Biochemist: An arginine juts from a helix of our target, an anti-sigma factor antagonist from Eubacteriales, with two more arginines close by. The target reads: MNVTIEKCGDELIAALAGEIDHHNSKQIREAIDAELERGGYKLLTFDLESVSFMDSSGIGIVLGRYKVVSKRGGRLRIINANRRVERILRMAGIFSIAEYRQRRA

The starting nanobody, numbered sequentially along its chain, reads: QVQLQESGGGLVQAGGSLRLSCKASGISVSTYDFTWYRQAPGKERELVALITIRGRIYTVDSVKGRFTISRDNVQNTVYLEMNNLKPEDTAVYYCNADDIKTRADYWGQGTQVTVSS

A model of the two together, with the target as the first chain:
Amino acid sequence: MNVTIEKCGDELIAALAGEIDHHNSKQIREAIDAELERGGYKLLTFDLESVSFMDSSGIGIVLGRYKVVSKRGGRLRIINANRRVERILRMAGIFSIAEYRQRRA
Amino acid sequence: QVQLQESGGGLVQAGGSLRLSCKASGISVSTYDFTWYRQAPGKERELVALITIRGRIYTVDSVKGRFTISRDNVQNTVYLEMNNLKPEDTAVYYCNADDIKTRADYWGQGTQVTVSS
């Protein structure tokens, strides 16, 4: 399973897993969007601890959910990206729109 | 001792093609992530393309469809095939090998690519 959703107050946590690409991006988007429709979350967190790789489809998941959450006054956060994924996120400009918390060493 | 040596740069007309090579010694290209970066004068170094140990590829949007990263384990070399070159592609191109487990990385010295209009 490439996505697990948890609620914590006004925070929605999407824990992603594996290699995120076009084969799984629709299912991930739909799972997150279903929960976003149910509430007015103030923070959407992508937990990337179990993500080994992400391509442009994965970047699109993050950008699309940022647009939804920010339109409603919420914020986006990324946590626990590994070195490979962090490089991809940085070069895709994600850290200009998302708070980032680096993995513990 | 780990060394990365880039080659294949040069002067080319807009619309032309080049293939950059990153020859590795002291490591096997099959066990590292490889990334091509570029840096134009007065600009920050930017990622161009990345290939993982498993062969998964990320390419920045500005060169997608024009640039292709690949790996040849027999020649112990990583390539960047550049087609339909534009003046905006002018930069020094660097190859980077990253060992995710040890968090060590290695850089080449760079090769100049100049695209004239």
């Amino acid at each position: 399973m490439n996505v697990t959703i948890e609620k914590c107050g006004d925070e929605l946590i999407a824990a992603l897993a594996g290699e995120i690409d076009h084969h799984n991006s629709k299912q991930i988007r739909e799972a997150i969007d279903a929960e976003l429709e149910r509430g007015g979350y103030k923070l959407l967190t992508f937990d990337l601890e179990s993500v080994s790789f992400m391509d442009s489809s994965g970047i699109g998941i993050v950008l699309g959910r940022y647009k939804v959450v920010s339109k409603r006054g919420g914020r986006l956060r990324i946590i626990n990206a590994n070195r490979r994924v962090e490089r991809i996120l940085r070069m895709a400009g994600i850290f200009s729109i998302a708070e980032y918390r680096q993995r513990r060493a | 001792q780990v060394q990365l040596q880039e080659s294949g740069g040069g002067l080319v007309q807009a619309g032309g093609s080049l293939r950059l090579s990153c020859k590795a010694s002291g490591i096997s290209v099959s066990t590292y992530d490889f990334t091509w970066y570029r840096q134009a004068p007065g600009k920050e170094r930017e990622l161009v393309a990345l290939i993982t140990i498993r062969g998964r590829i990320y390419t920045v949007d500005s060169v997608k469809g024009r640039f292709t990263i690949s790996r040849d384990n027999v020649q112990n070399t990583v390539y960047l095939e550049m087609n339909n070159l534009k003046p905006e592609d002018t930069a020094v191109y660097y190859c980077n090998a990253d060992d995710i487990k040890t968090r060590a990385d290695y850089w080449g010295q760079g090769t100049q690519v100049t695209v004239s209009s």

Structural biologist: That is the target's Arg84, flanked by Arg83 and Arg87. Nearby lie its hydrophobic Phe53, Ile59, Ile88 and Met91 and acidic Glu19, Asp21 and Asp55. Every structure and binding effect here is computed, not measured. Each variant mutates the template, our best nanobody so far.

Biochemist: How do Arg56 to Leu and Ile57 to Met, in CDR2, affect binding?

Structural biologist: Very negatively, the prediction says. Arg56 forms salt bridges with the target's Glu19 and Asp21 and rests against Phe53, which Ile57 only grazes. The variant finds no reliable pose, perhaps because leucine cannot pair with those acids.

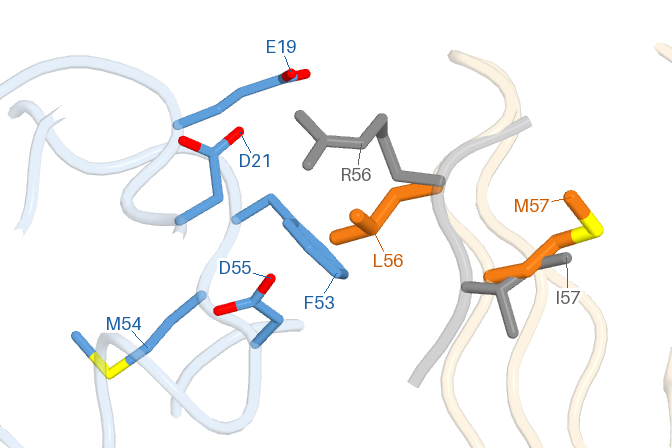
Arg56 to Leu and Ile57 to Met overlaid on the template's pose, with old side chains gray, new ones orange, and target residues, including Glu19, Asp21 and Phe53, blue. These views use one predicted model apiece and draw its polar contacts as dashes; only those that persist from model to model count as bonds in the text.

Biochemist: Does Ile57 to Thr, with Ile100 to Leu in CDR3, outperform the template?

Structural biologist: It does, as modelled, and becomes the template. Before and after, these positions merely brush the target's Phe53 and Arg84, respectively. A few contacts elsewhere disappear, so the contacts leave the gain unexplained.

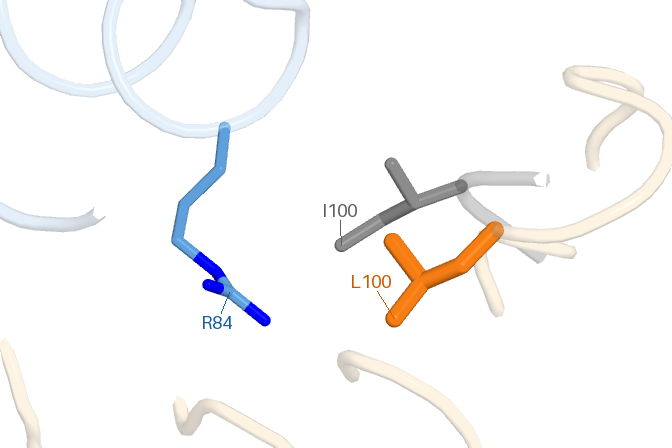
Ile100 to Leu beside the target's Arg84.

Biochemist: With Leu50 to Phe in CDR2, does the nanobody hold on as well?

Structural biologist: No, its predicted hold is far weaker. Leu50 nestles against the target's Arg87 and Met91, and with phenylalanine no convincing pose emerges. The rigid ring may not fit.

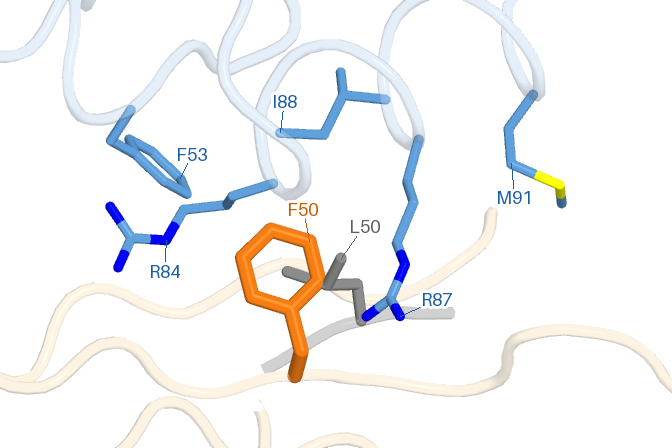
Leu50 to Phe near the target's Arg87, Ile88 and Met91.

Biochemist: Suppose we have Arg56 to Asn and Thr57 to Ile. Is it a poorer binder?

Structural biologist: Yes, much poorer in prediction, with no dependable pose. The starting design accommodates Ile57, so suspicion falls on Asn56, short and uncharged where arginine reaches the target's Glu19 and Asp21.

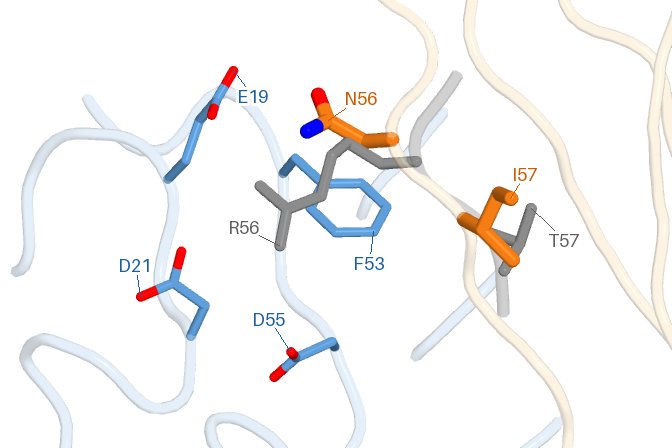
Arg56 to Asn and Thr57 to Ile near the target's Glu19, Asp21 and Phe53.

Biochemist: What is the impact of Ile53 to Asp in CDR2, with Leu100 to Arg?

Structural biologist: Positive, most likely, and both enter the template. The old residues hardly touch the target's Arg84. Now Asp53 forms a salt bridge with it, while Arg100 lies against it despite their like charges. The bridge is a plausible cause, though neither mutation appears alone.

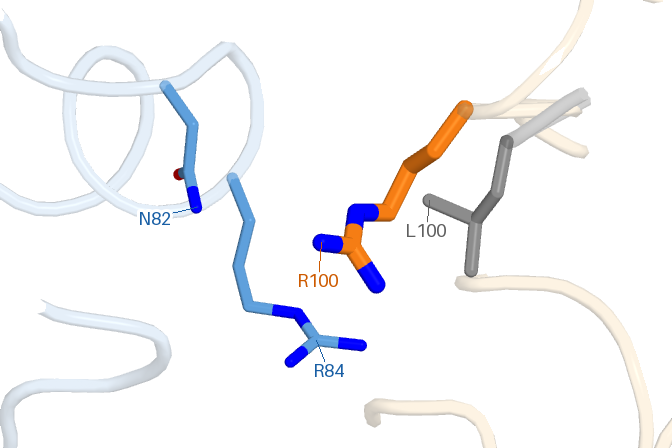
Leu100 to Arg beside the target's Asn82 and Arg84.

Biochemist: Would Asp98 to Gln, in CDR3, beat that template?

Structural biologist: No, it is predicted to fall far short. Asp98 forms salt bridges with the target's Arg83 and Arg87. Glutamine touches both but lacks the charge, and a new backbone hydrogen bond between our Arg103 and the target's Arg83 apparently cannot compensate.

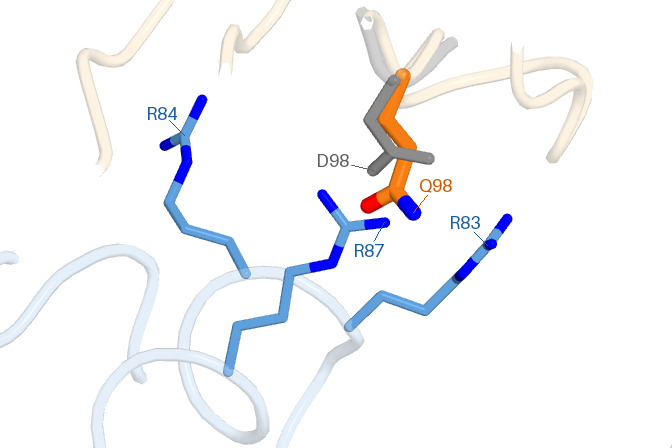
Asp98 to Gln among the target's Arg83, Arg84 and Arg87.

Biochemist: Does the grip survive Thr52 to Asp in CDR2?

Structural biologist: Yes, and the computed grip improves, so Asp52 stays. It keeps threonine's packing against the target's Phe53 and Arg84 and adds a salt bridge to Arg84, which our Asp33 and Asp53 also engage. That seems to outweigh our Arg56 losing its bridge to Asp21 and nearing the like-charged Arg84.

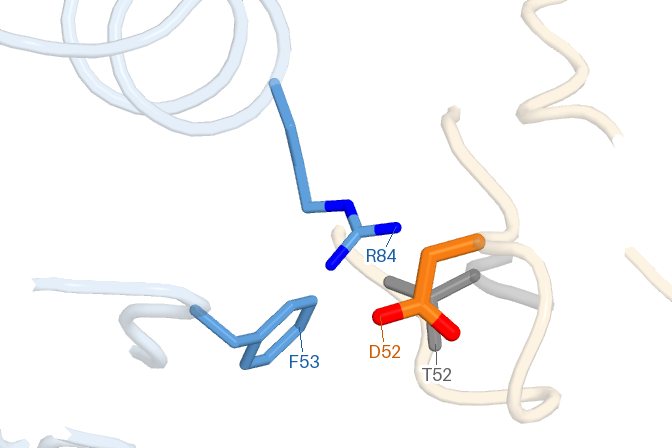
Thr52 to Asp by the target's Phe53 and Arg84.

Biochemist: Suppose Asp52 and Asp53 both change to Tyr. Does binding suffer?

Structural biologist: Yes, severely, in the prediction. Two salt bridges to the target's Arg84 give way to bulky neutral rings, and no credible pose remains. Charge, crowding or both could be responsible.

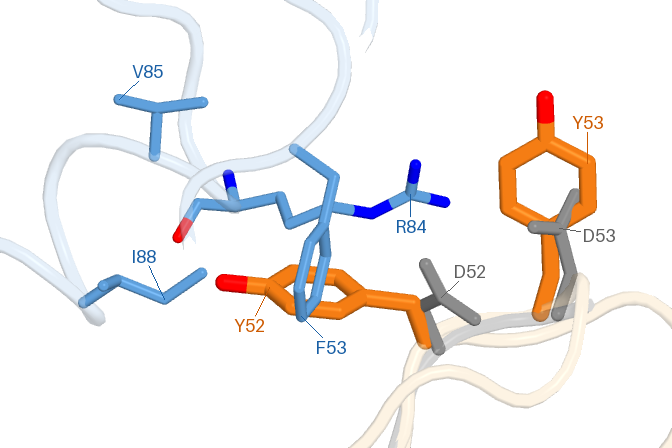
Asp52 to Tyr and Asp53 to Tyr on the template's pose, near the target's Phe53 and Arg84.

Biochemist: How would you describe Asp53 to Gln with Arg54 to Tyr?

Structural biologist: Strongly negative, most likely, with no settled pose. Glutamine forfeits Asp53's bridge to the target's Arg84, and Arg54 only skims Glu19. Yet earlier templates dock with a neutral residue at our position 53, so tyrosine may share the blame.

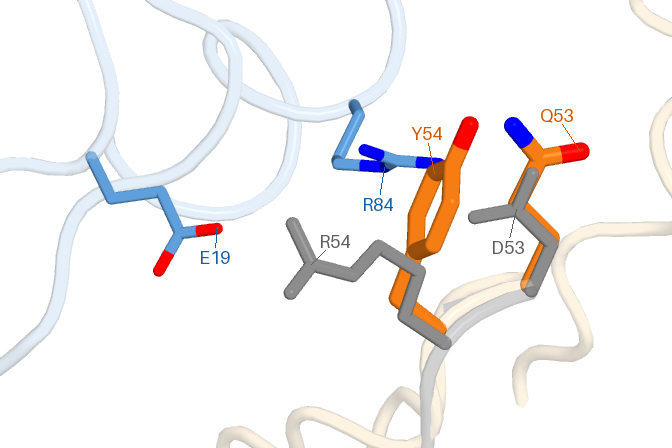
Asp53 to Gln and Arg54 to Tyr on the template's pose, near the target's Glu19 and Arg84.

Biochemist: Is it fair to say Leu50 to Met outperforms the template?

Structural biologist: No, it underperforms badly as modelled. Leucine touches the target's Arg84, Arg87 and Met91, whereas methionine trades Arg84 for Ile88. Our Asp52 also loses its packing on Phe53, and our Arg56 its packing on Glu19. Shape seems to matter beyond hydrophobicity.

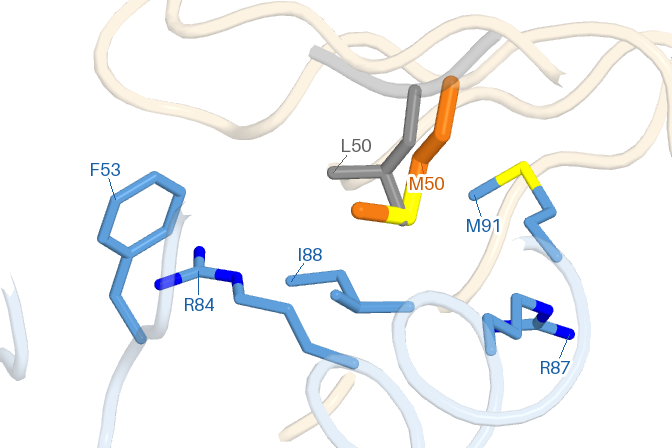
Leu50 to Met among the target's Arg84, Arg87, Ile88 and Met91.

Biochemist: With Arg56 to Val, plus Arg103 to Phe in CDR3, does it still hold on as well?

Structural biologist: No, far less well by prediction, and its placement is uncertain. Phenylalanine would remove a like charge beside the target's Arg83, but valine cannot make Arg56's bridge to Glu19. I suspect the latter, though the two are not separated.

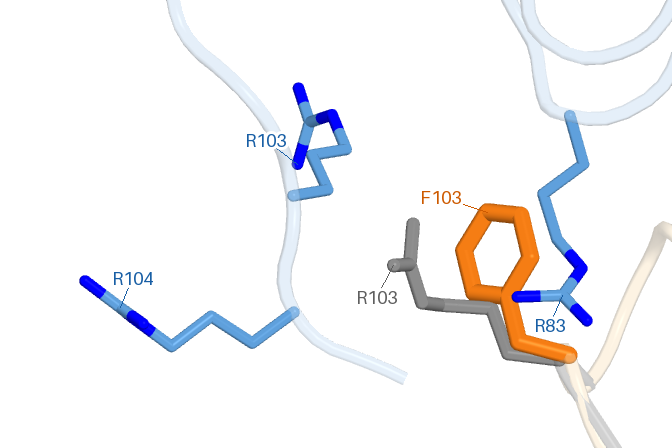
The nanobody's Arg103 to Phe on the template's pose, near the target's Arg83.

Biochemist: Suppose Thr35 to Tyr is present, in CDR1. Is that a poorer binder?

Structural biologist: Yes, a much poorer one is expected. Threonine hydrogen-bonds to the target's Arg87, while tyrosine just leans on it. Our Leu50 loses Arg87 and Met91 and meets Ile88 instead, suggesting that the ring disrupts neighboring packing.

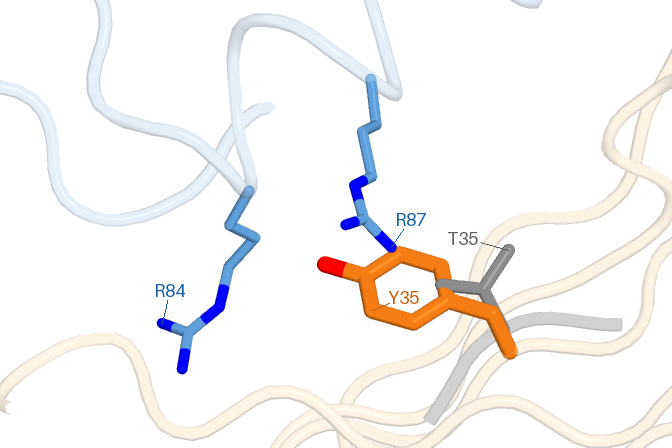
Thr35 to Tyr near the target's Arg84 and Arg87.

Biochemist: What is the effect of Leu50 to Gly with Asp52 to Glu?

Structural biologist: Very negative, most likely, and no trustworthy pose appears. Glycine removes the side chain that meets the target's Arg84, Arg87 and Met91. Glutamate keeps the charge but may be too long for Asp52's place by Arg84. Either could matter.

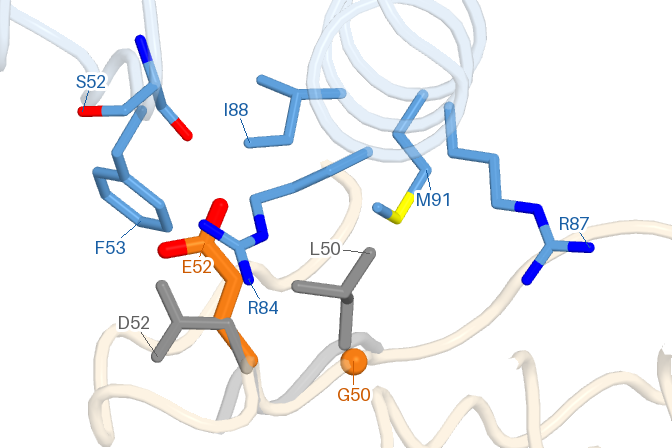
Leu50 to Gly and Asp52 to Glu on the template's pose, near the target's Phe53, Arg84, Arg87 and Met91.

Biochemist: Does Asp52 to Tyr with Arg103 to His surpass the template?

Structural biologist: No, its predicted binding is far worse, without a clear pose. Histidine might ease repulsion from the target's Arg83, but tyrosine again replaces a compact acid paired with Arg84, the likelier problem.

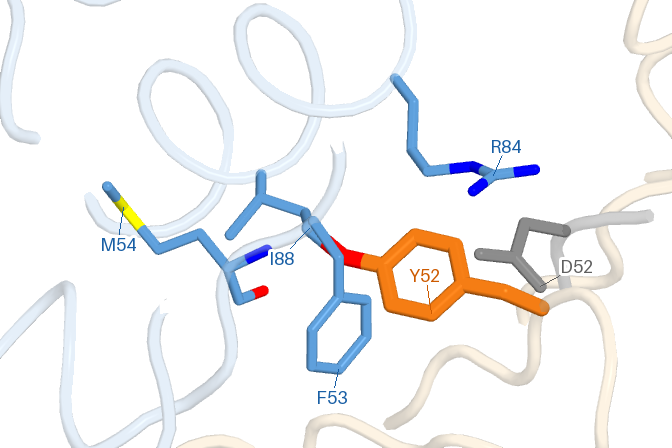
Asp52 to Tyr near the target's Phe53 and Arg84.

Biochemist: Is the hold as good with Asp52 to Ser and Tyr58 to Asn, both in CDR2?

Structural biologist: No, the modelled hold is much weaker. Serine keeps the packing but loses the bridge to the target's Arg84. Tyr58 spans the target's Asp55, Ile59, Ile88 and Met91; asparagine keeps only Ile88 and adds a hydrogen bond to the Met54 backbone. Both losses may count, despite new bridges from our Arg56 to Asp21 and Asp55.

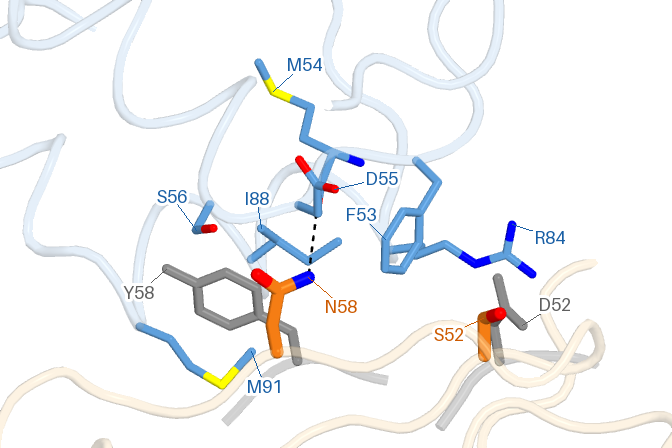
Asp52 to Ser and Tyr58 to Asn near the target's Met54, Arg84, Ile88 and Met91.

Biochemist: Suppose CDR3 carries Asp99 to Glu and Arg100 to Leu. Is it a poorer binder?

Structural biologist: No, a better one is predicted, and both are kept. Asp99 has no consistent contact, and Arg100 sits near the target's like-charged Arg84. Now Glu99 and Leu100 both make backbone hydrogen bonds with Arg83, and leucine lies against Asn82, Arg83 and Arg84. Our framework Tyr37 replaces Thr35 and Asn96 in hydrogen-bonding to Arg87. Less repulsion and a better-seated loop may both help.

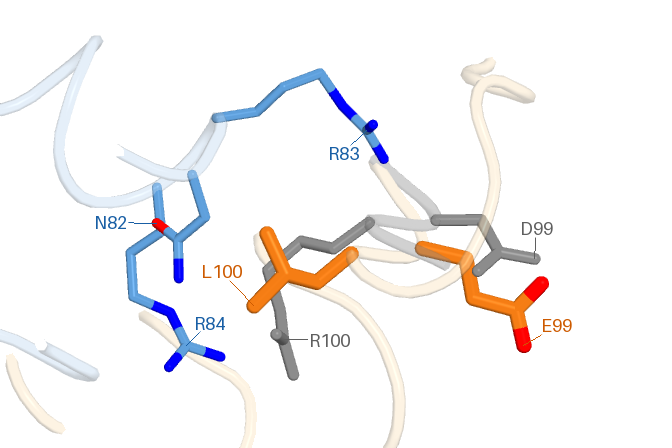
Asp99 to Glu and Arg100 to Leu beside the target's Asn82, Arg83 and Arg84.

Biochemist: And the impact of Leu50 to Trp?

Structural biologist: Sharply negative, most likely. Leucine fits against the target's Arg84 and Arg87, while tryptophan yields no reliable pose, presumably for lack of room.

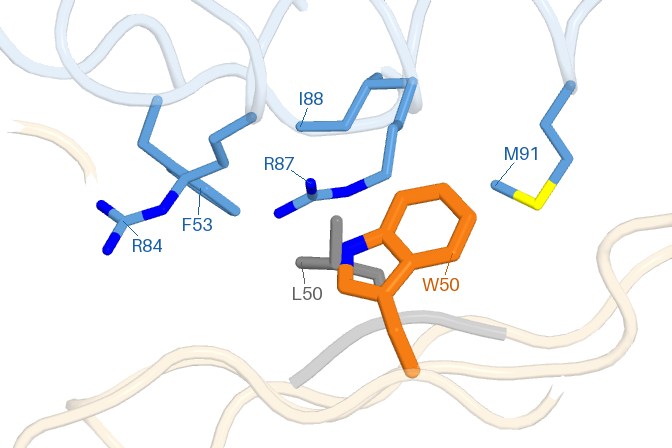
Leu50 to Trp near the target's Arg84, Arg87 and Met91.

Biochemist: Which design comes out best overall?

Structural biologist: The one carrying Thr52 to Asp, Ile53 to Asp, Ile57 to Thr, Asp99 to Glu and Ile100 to Leu. It is predicted, with a confident interface, to bind far better than the start. It reads: QVQLQESGGGLVQAGGSLRLSCKASGISVSTYDFTWYRQAPGKERELVALIDDRGRTYTVDSVKGRFTISRDNVQNTVYLEMNNLKPEDTAVYYCNADELKTRADYWGQGTQVTVSS

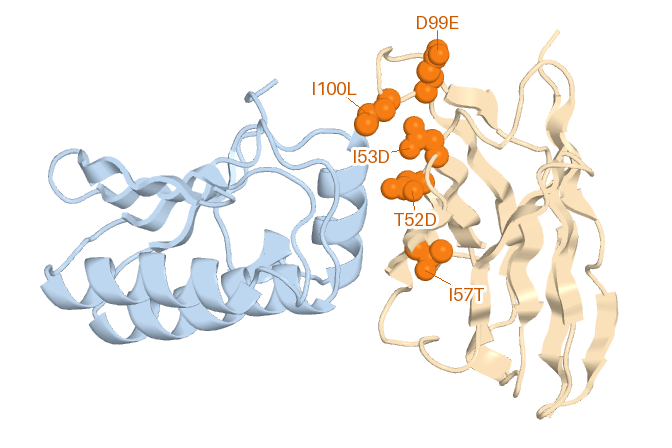
The final complex, with the target pale blue, the nanobody pale orange and the changed side chains as orange spheres.

Biochemist: So what does this target want from a binder?

Structural biologist: The predictions favor acids facing its arginines: our Asp33, Asp52 and Asp53 around Arg84, and Asp98 bridging Arg83 and Arg87. They also favor our Arg56 reaching the target's Glu19 and Phe53, although it is never mutated alone. For packing, they prefer our Leu50 against the arginines, Tyr58 across Ile59, Ile88 and Met91, and Leu100, paired with Glu99, seating CDR3 against Arg83. They disfavor neutralizing our Asp98, placing bulky rings at our positions 35, 50 or 52, and replacing Leu50 even with a similarly sized methionine.